The surface that this nanobody covers on its target, a DUF2171 domain-containing protein from Deinococcus sp., consists mainly of a helix bearing aliphatic and acidic side chains and a neighbouring strand with its flanking loops. All structures and effects on binding described here are computational predictions, not measurements.

The target sequence is: MTNNDMGQSGMEAVDKALDQELRDAITEHLQVKDSNGEHVGTVDHMDGDRVKLTRSDSVDGQHHYLNLSDVKSADAVAVYLEKPRAELDFQTE

The starting binder sequence is: QVKLQQSGGGLVQPGGSLRLSCAASESISGRYRMGWYRQAPGNQRELVATITSGGTTNYADSVKGRFTISRDNAKNTVYLQMNNLEPGDTAVYYCNLLLAEGLGTFYKYWGQGTQVTVSS

Predicted starting complex, target first:
């Protein structure tokens, strides 16, 4: 681990900054909507390459997870998904 | 909403060349990354090449030296020049745009896909 990150690795650093900006945009409390605009959950936090959804907004009281690859966009209100609920792979731990 | 229209592709013999195009429906402001993914039957979609708003390019190891990504800002279009094609390059190629507009806002856009087939 470095306290003085090299930060100067050109091409790869630029790509990683955009990836990090994407991850930073997916924050706690955002609504999660499928491609039809239907509510499917609420963001708890990013867990690696998955979006972890809250238990309190879950039909079965369990955390469900969605792949980051299923995310189409986000703004200050919500995370919007690429597919309708029926085509999404909601995972549990 | 940005739409990505792909063109190019088709059937080519081994050793041949193709040029793929991906045109955005409007000028793109801000920080972005455009690129190409490909997916062959039975395989996961894989990254092929990317270019950022700043002009930085990256390539998958399997295509380095054979594929070149470039951008024409006046036409809002990115190109993938594919040279010395091999049967292993056969796949559906998808253009992708990741746009970061700031203030926690981002969008991903996908083109419709174009088939590239390398066969004798």
């Amino acid at each position: 681990m470095t306290n003085n990150d090299m930060g100067q690795s050109g091409m790869e650093a630029v790509d990683k900054a955009l990836d990090q900006e994407l991850r930073d945009a997916i924050t706690e409390h955002l609504q999660v909507k499928d491609s039809n605009g239907e509510h499917v959950g609420t963001v708890d936090h990013m867990d690696g390459d998955r979006v972890k959804l809250t238990r309190s907004d879950s039909v079965d009281g369990q955390h469900h997870y969605l792949n980051l690859s299923d995310v189409k966009s986000a703004d200050a209100v919500a995370v919007y998904l690429e597919k309708p609920r029926a085509e999404l792979d909601f995972q549990t731990e | 909403q940005v739409k990505l229209q792909q063109s190019g592709g088709g059937l080519v013999q081994p050793g041949g060349s193709l040029r793929l195009s991906c045109a955005a429906s409007e000028s793109i402001s801000g920080r972005y990354r455009m690129g190409w993914y490909r997916q062959a039957p039975g395989n996961q979609r894989e990254l092929v090449a990317t270019i950022t708003s700043g002009g930085t390019t990256n390539y998958a190891d399997s295509v380095k030296g054979r594929f070149t990504i470039s951008r024409d800002n006046a036409k809002n279009t990115v190109y993938l020049q594919m040279n010395n094609l091999e049967p292993g390059d056969t796949a559906v190629y998808y253009c992708n745009l990741l746009l970061a507009e700031g203030l926690g806002t981002f969008y991903k856009y996908w083109g419709q896909g174009t088939q590239v087939t390398v066969s004798s």

Residues are numbered sequentially along each chain, not by an antibody scheme. Each variant is made from the template, the best binder up to that point, and substitutions always refer to the binder.

The first variant combines p.Gly104Thr and p.Tyr107Trp in CDR3, where Gly104 grazes target Ala25, Ala74 and Asp75 and Tyr107 rests on target Ser73. The pair is predicted to improve binding and enters the template. Thr104 also brushes target Ala76, while Trp107 retains the serine contact. In a shifted pose, binder Leu98 reaches target Asp19, binder Lys108 hydrogen-bonds to the backbone of target Leu68, and binder Phe106 exchanges some partners. Threonine may stiffen the loop, but neither substitution can be credited alone.

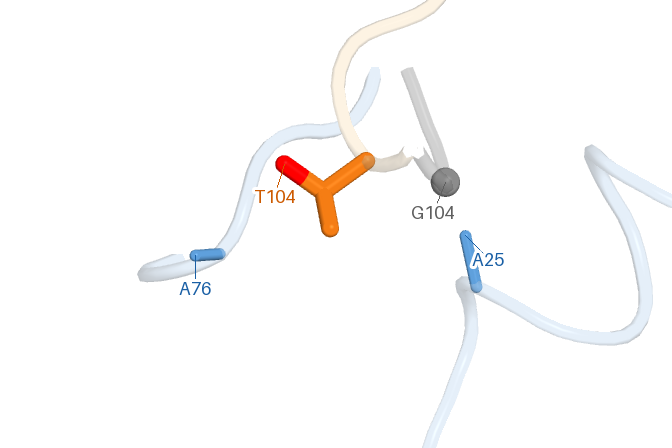
The p.Gly104Thr substitution, with the old residue gray, the new one orange, and target Ala25 and Ala76 blue. Only one of the repeated predictions is pictured each time, with dashes for its possible hydrogen bonds; the text counts only contacts that most of the models share.

The substitution p.Thr56Val alters a CDR2 residue without lasting target contact, and the accompanying p.Leu98Ala shortens a CDR3 side chain lying against target Leu18 and Asp19. In their presence, modelled binding appears greatly diminished. No reliable pose emerges, plausibly because alanine cannot reach the helix as leucine does.

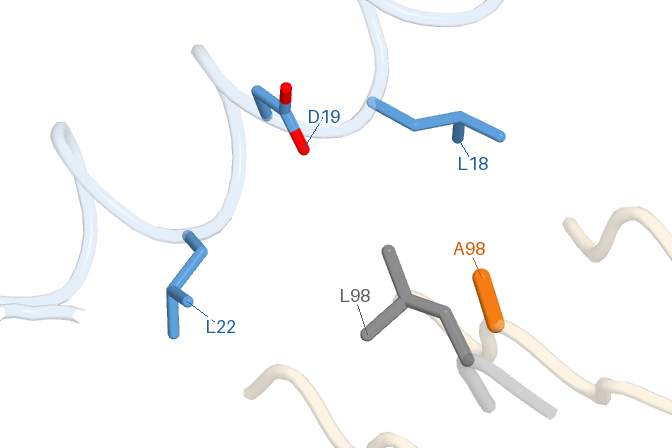
The p.Leu98Ala substitution beside target Leu18, Asp19 and Leu22.

Another variant joins p.Thr50Phe, at a CDR2 position with no stable partner, to p.Phe106Met. Binder Phe106 lies against target Glu21, Leu22 and Ala25 and shares a backbone hydrogen bond with target Ala74. Introducing both sharply lowers predicted affinity. The binder cannot be placed with confidence, and flexible methionine may be a poor replacement for a rigid ring.

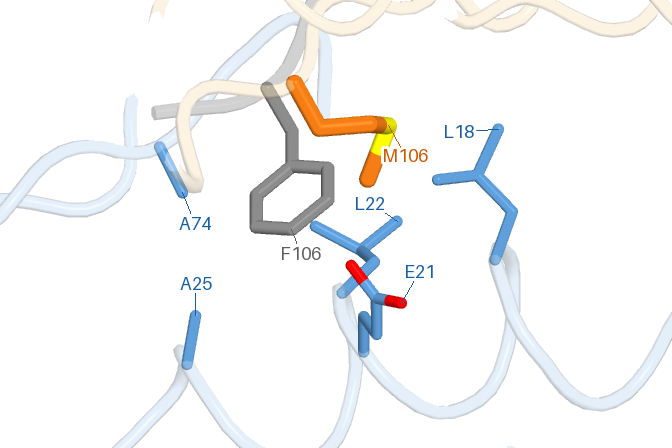
The p.Phe106Met substitution, overlaid on the template pose, with target Glu21, Leu22, Ala25 and Ala74.

With p.Asn58Trp and p.Trp107Asn, an unengaged CDR2 residue grows and the residue covering target Ser73 shrinks. The result is a predicted loss of affinity. Trp58 meets target Met11 and Asn107 still touches the serine, so the contacts alone do not explain the loss.

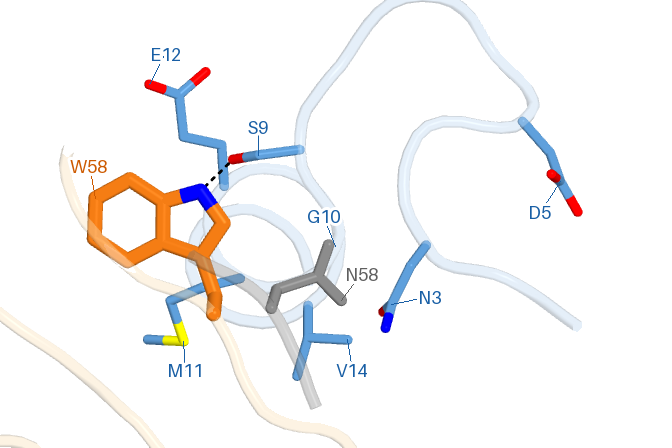
The p.Asn58Trp substitution near target Gly10, Met11 and Val14.

The combination of p.Asn58Ile, p.Leu98Val and p.Trp107Thr places β-branched residues at the same two positions and at the leucine touching target Leu18 and Asp19. It is predicted to weaken binding severely, leaving no dependable pose. Valine may be too short at position 98, although its effect is not isolated.

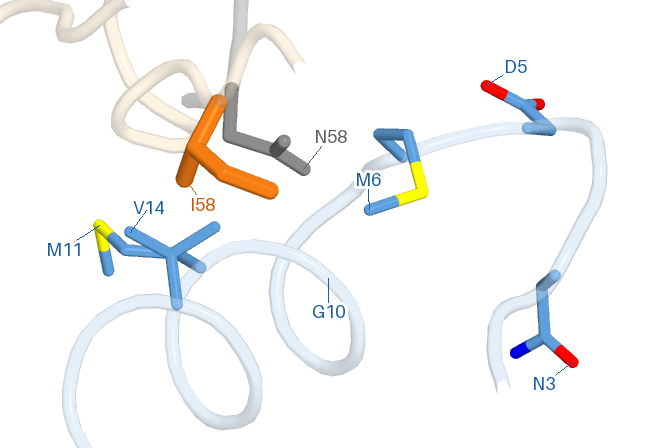
The p.Asn58Ile substitution near target Met6, Met11 and Val14.

The polar substitutions p.Leu98Asn and p.Thr104Arg replace that helix-facing leucine and the threonine skimming target Ala25 and Ala74 to Ala76. With both present, computed binding appears much diminished and the arrangement of the complex is uncertain. An amide may sit poorly against target Leu18, and arginine may crowd the loop.

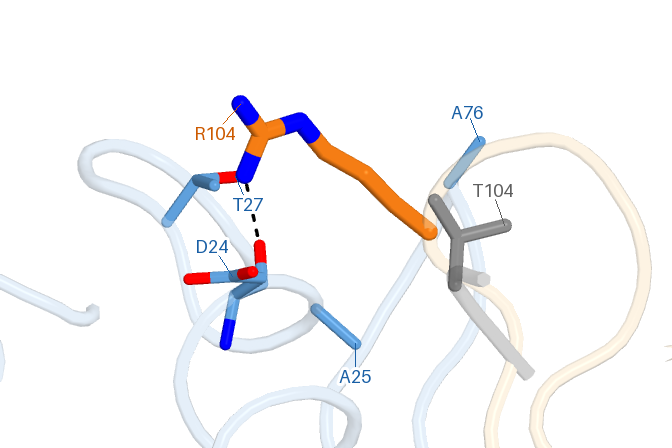
The p.Thr104Arg substitution beside target Asp24, Ala25 and Ala76.

On its own, p.Leu98Ile moves the branch point of the side chain contacting target Leu18 and Asp19. Introducing it greatly lowers predicted affinity, and no credible pose is found. Since size and hydrophobicity are conserved, the site probably depends on the shape of leucine, which also fits the results with alanine, valine and asparagine.

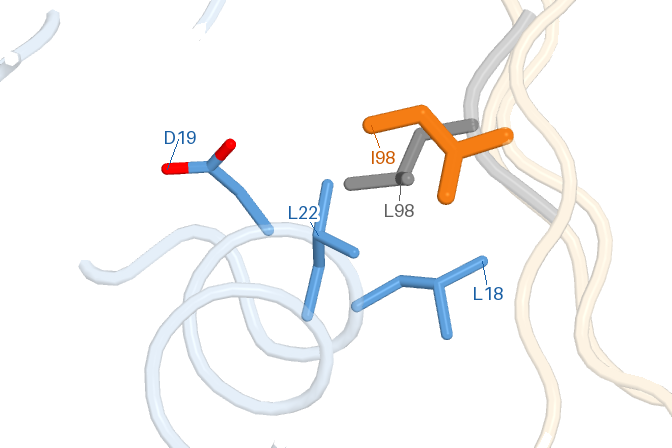
The p.Leu98Ile substitution beside target Leu18, Asp19 and Leu22.

A further variant carries p.Arg31Lys, p.Phe106Met and p.Lys108Thr. Arg31 in CDR1 forms a salt bridge with target Glu21, Phe106 covers the helix, and Lys108 hydrogen-bonds to the target backbone at Leu68 and Lys72. A large loss of affinity is predicted, without a settled pose. The recurrence of Met106 suggests that the ring matters, though the other substitutions may contribute.

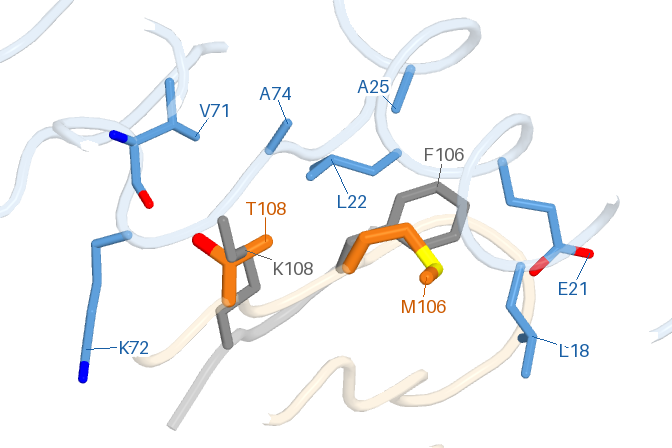
The p.Phe106Met and p.Lys108Thr substitutions with target Leu22, Ala25, Val71, Lys72 and Ala74.

The substitutions p.Ile28Phe and p.Ser29Asp affect CDR1 residues lacking persistent contacts, while p.Thr104Gly reverts the threonine near target Ala76. Together they are predicted to weaken binding markedly. No trustworthy pose is available to explain this, although altered loop conformations are one possibility.

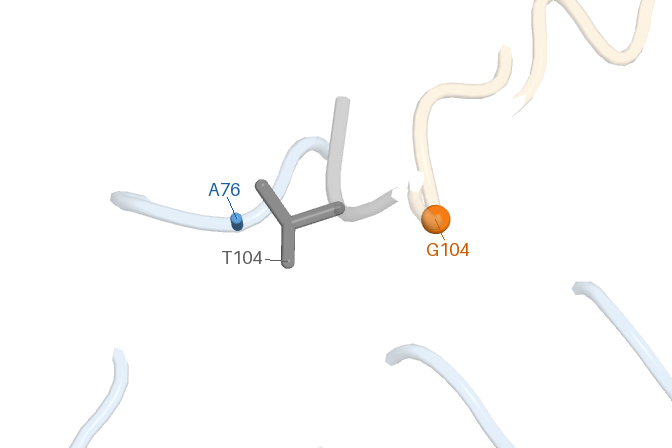
The p.Thr104Gly substitution beside target Ala76.

The set p.Arg33His, p.Thr50Tyr and p.Lys108Trp replaces a CDR1 arginine paired with target Asp19, an unengaged threonine, and the lysine bonded to the target backbone. In its presence, predicted binding appears strongly diminished and the binder has no well-defined position. The rings may be hard to accommodate together, and tryptophan is unlikely to reproduce the side-chain hydrogen bond of lysine.

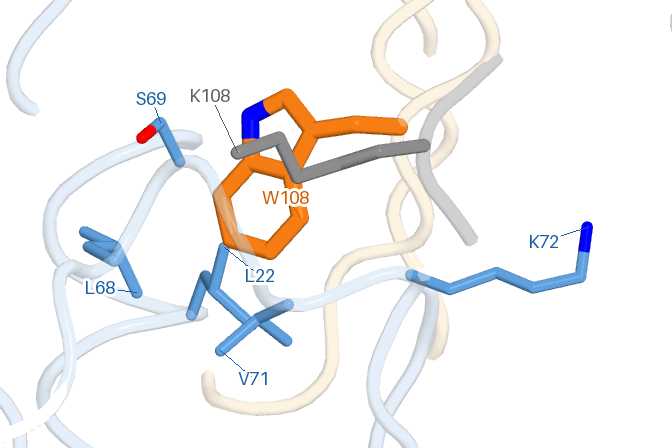
The p.Lys108Trp substitution, overlaid on the template pose, with target Leu68, Ser69, Val71 and Lys72.

The single substitution p.Lys108Gln puts a neutral amide in place of the lysine bonded to target Leu68 and Lys72. Introducing it greatly raises predicted affinity, and the variant becomes the template. Gln108 keeps those bonds and adds another to the backbone of target Val71, probably because an amide can both donate and accept hydrogen bonds, whereas an ammonium group only donates. The pose shifts, bringing binder Leu98 onto target Leu22 and framework Trp110 onto target Ser69.

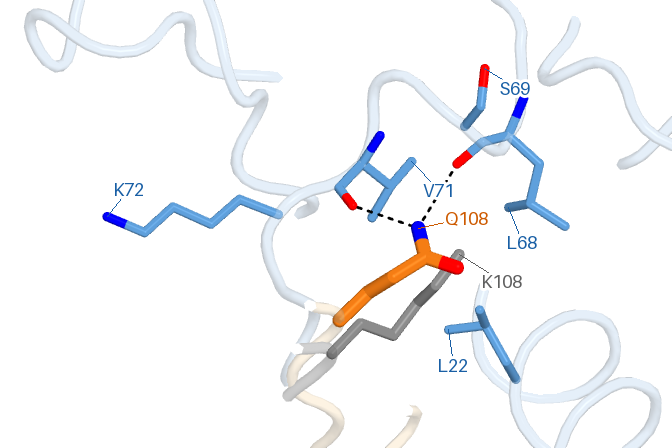
The p.Lys108Gln substitution with target Leu68, Ser69, Val71 and Lys72.

Opposite the helix, p.Arg31Lys, p.Arg33Tyr and p.Ala100Phe are combined. Arg31 pairs with target Glu21, Arg33 pairs with target Asp19 and leans on target Leu18, and Ala100 in CDR3 scarcely reaches that leucine. The variant gives a predicted gain in affinity, and all three substitutions are carried forward. Lys31 keeps its salt bridge, Tyr33 lies on target Leu18 and Glu21, and Phe100 covers both along with target Leu22. As the pose adjusts, binder Leu47 meets target Val14 and binder Thr50 hydrogen-bonds to target Asp15. Aromatic burial of the helix may outweigh the lost salt bridge, although individual contributions are unresolved.

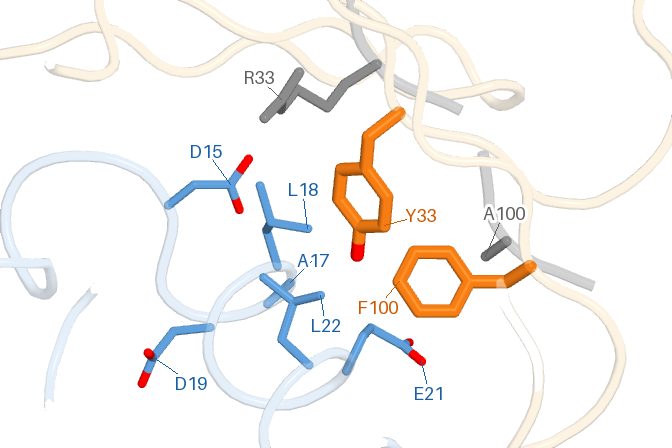
The p.Arg33Tyr and p.Ala100Phe substitutions with target Leu18, Asp19, Glu21 and Leu22.

The substitution p.Phe106Ile replaces a ring that now sits among target Leu22, Ala25, Ile26, Val71 and Ala74. It is predicted to weaken binding greatly. Ile106 keeps the backbone hydrogen bond but packs only against target Leu22 and Ala25, and the shifted binder loses contacts with target Val14 and Asp15. Isoleucine seems too short to bridge helix and strand.

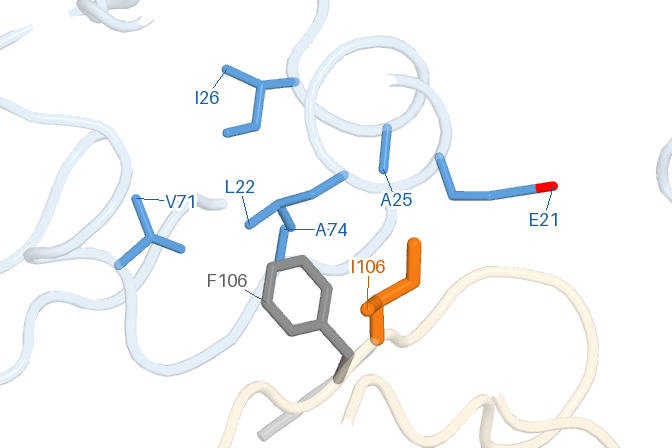
The p.Phe106Ile substitution among target Leu22, Ala25, Ile26, Val71 and Ala74.

Next, p.Tyr59Gly removes a CDR2 side chain grazing target Val14, and p.Phe106Tyr adds a hydroxyl to the ring between helix and strand. In their presence, modelled binding appears sharply diminished, with no reliable pose. Burying a hydroxyl among nonpolar residues is probably costly, and glycine may also loosen CDR2.

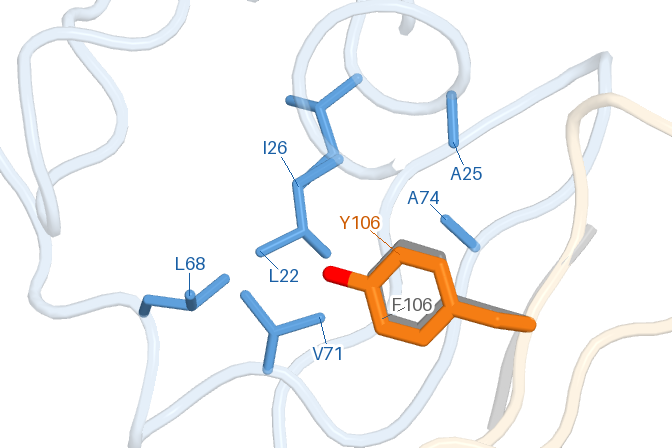
The p.Phe106Tyr substitution, overlaid on the template pose, among target Leu22, Ile26, Leu68 and Val71.

The pair p.Asn58Phe and p.Thr105Pro alters an asparagine now resting on target Val14 and Asp15 and a CDR3 threonine against target Asp75. Introducing it lowers predicted affinity substantially and leaves the pose undetermined. Proline could distort the backbone beside binder Phe106, or the new ring could crowd the helix.

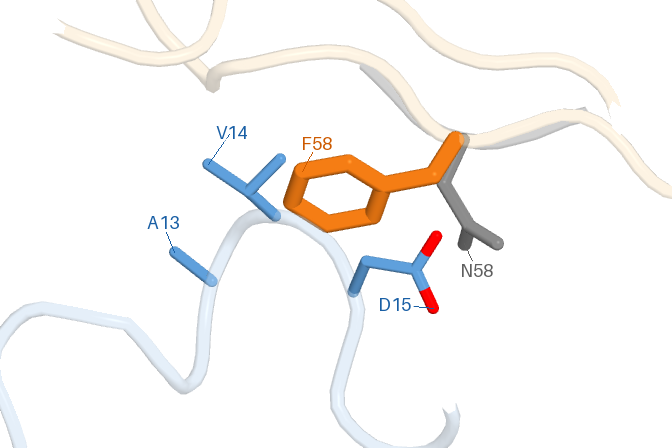
The p.Asn58Phe substitution, overlaid on the template pose, with target Ala13, Val14 and Asp15.

Within CDR3, p.Leu98Arg, p.Thr105Tyr and p.Phe106Ala change the residues contacting, respectively, target Leu18 and Leu22, target Asp75, and the groove between helix and strand. The predicted loss of affinity is large, and no convincing complex forms in the model. Placing a charge against leucines while emptying the groove probably dismantles the hydrophobic centre of the interface.

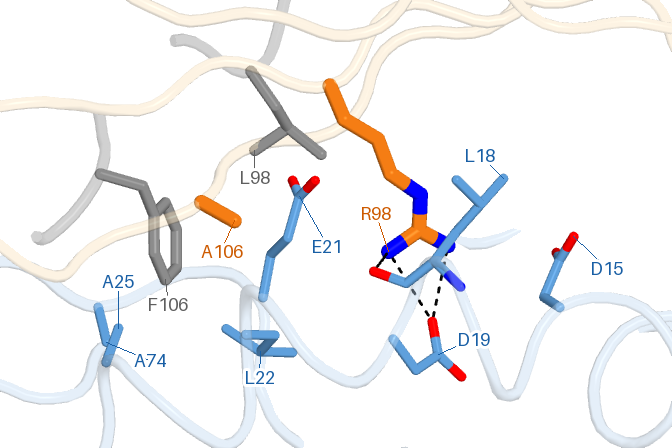
The p.Phe106Ala and p.Leu98Arg substitutions with target Leu18, Asp19, Leu22, Ala25 and Ala74.

Made alone, p.Thr105Ile preserves β-branching but removes the hydroxyl from the residue lying on target Asp75. It is predicted to weaken binding severely, and the binder cannot be confidently positioned. A small polar side chain may suit this acidic neighbour, consistent with the variants containing proline and tyrosine.

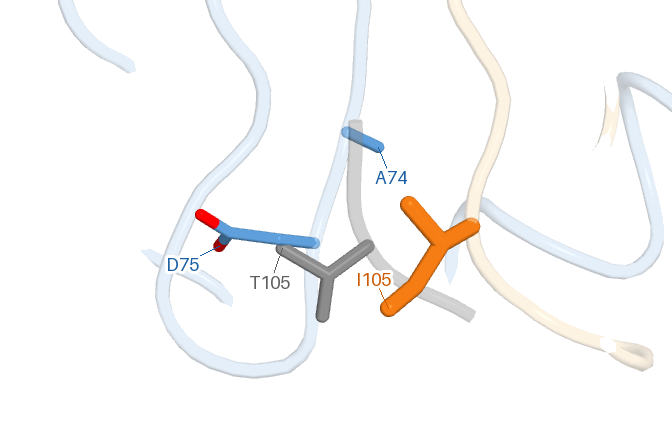
The p.Thr105Ile substitution beside target Ala74 and Asp75.

The substitutions p.Lys31Arg, p.Tyr33Glu and p.Thr104Gly replace the salt-bridge partner of target Glu21, the ring on target Leu18 and Glu21, and the threonine on target Ala76. With all three, computed binding appears greatly diminished. Arg31 maintains the salt bridge in a shifted pose, but Glu33 and Gly104 only skim the target. Lost packing and repulsion between Glu33 and the acidic helix are likely causes.

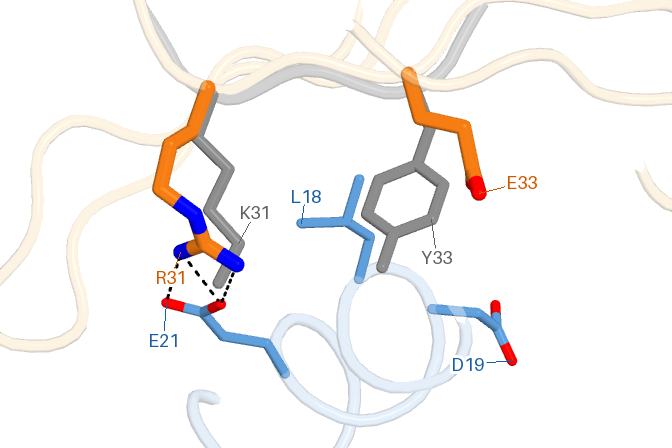
The p.Tyr33Glu and p.Lys31Arg substitutions, with the template overlaid on the new pose, beside target Leu18, Asp19 and Glu21.

The pair p.Tyr33Phe and p.Thr104Val takes the hydroxyls from the residues against target Leu18 and Glu21 and against target Ala76. Introducing it sharply lowers predicted affinity. Both new residues keep those partners, yet binder Thr50 loses its bond to target Asp15, and binder Leu98 and Phe100 disengage from target Leu18. One or both hydroxyls may help organise the interface, although the contacts do not show how.

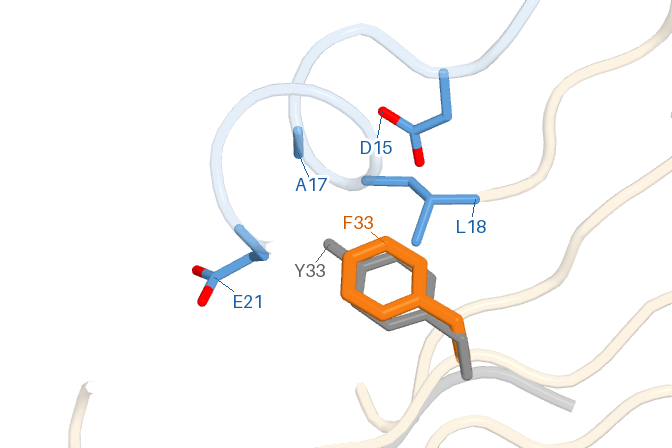
The p.Tyr33Phe substitution beside target Asp15, Ala17, Leu18 and Glu21.

The best design overall carries p.Arg31Lys, p.Arg33Tyr, p.Ala100Phe, p.Gly104Thr, p.Tyr107Trp and p.Lys108Gln. It is predicted to bind far better than the starting nanobody, through a confidently modelled interface.

Its sequence is: QVKLQQSGGGLVQPGGSLRLSCAASESISGKYYMGWYRQAPGNQRELVATITSGGTTNYADSVKGRFTISRDNAKNTVYLQMNNLEPGDTAVYYCNLLLFEGLTTFWQYWGQGTQVTVSS

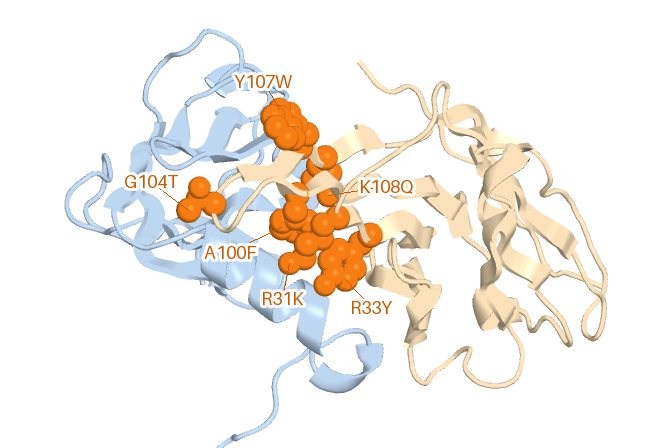
The final complex, with the target pale blue, the binder pale orange, and side chains that differ from the start as orange spheres.

Against this target, the predictions favor a closely fitted hydrophobic centre. Binder Leu98 and Phe100 cover target Leu18 and Leu22, binder Tyr33 extends the packing along the helix, and binder Phe106 spans the groove between helix and strand. The backbones of binder residues 106 and 108 pair with the strand, where a glutamine side chain at 108 gives the clearest individual gain in predicted affinity. Around this centre, the favored binder has a positive charge at 31 for target Glu21, threonines at 50, 104 and 105 for target Asp15, Ala76 and Asp75, and tryptophans at 107 and 110 for target Ser73 and Ser69.

The predictions most directly disfavor isoleucine at binder positions 98, 105 and 106. Less certainly, because the substitutions come in combination, they disfavor the other replacements tried at those positions, an acid at 33, threonine or tryptophan at 108, and joint removal of the hydroxyls at 33 and 104. Added hydrophobicity appears useful only where its shape fits the target and the surrounding hydroxyls are preserved.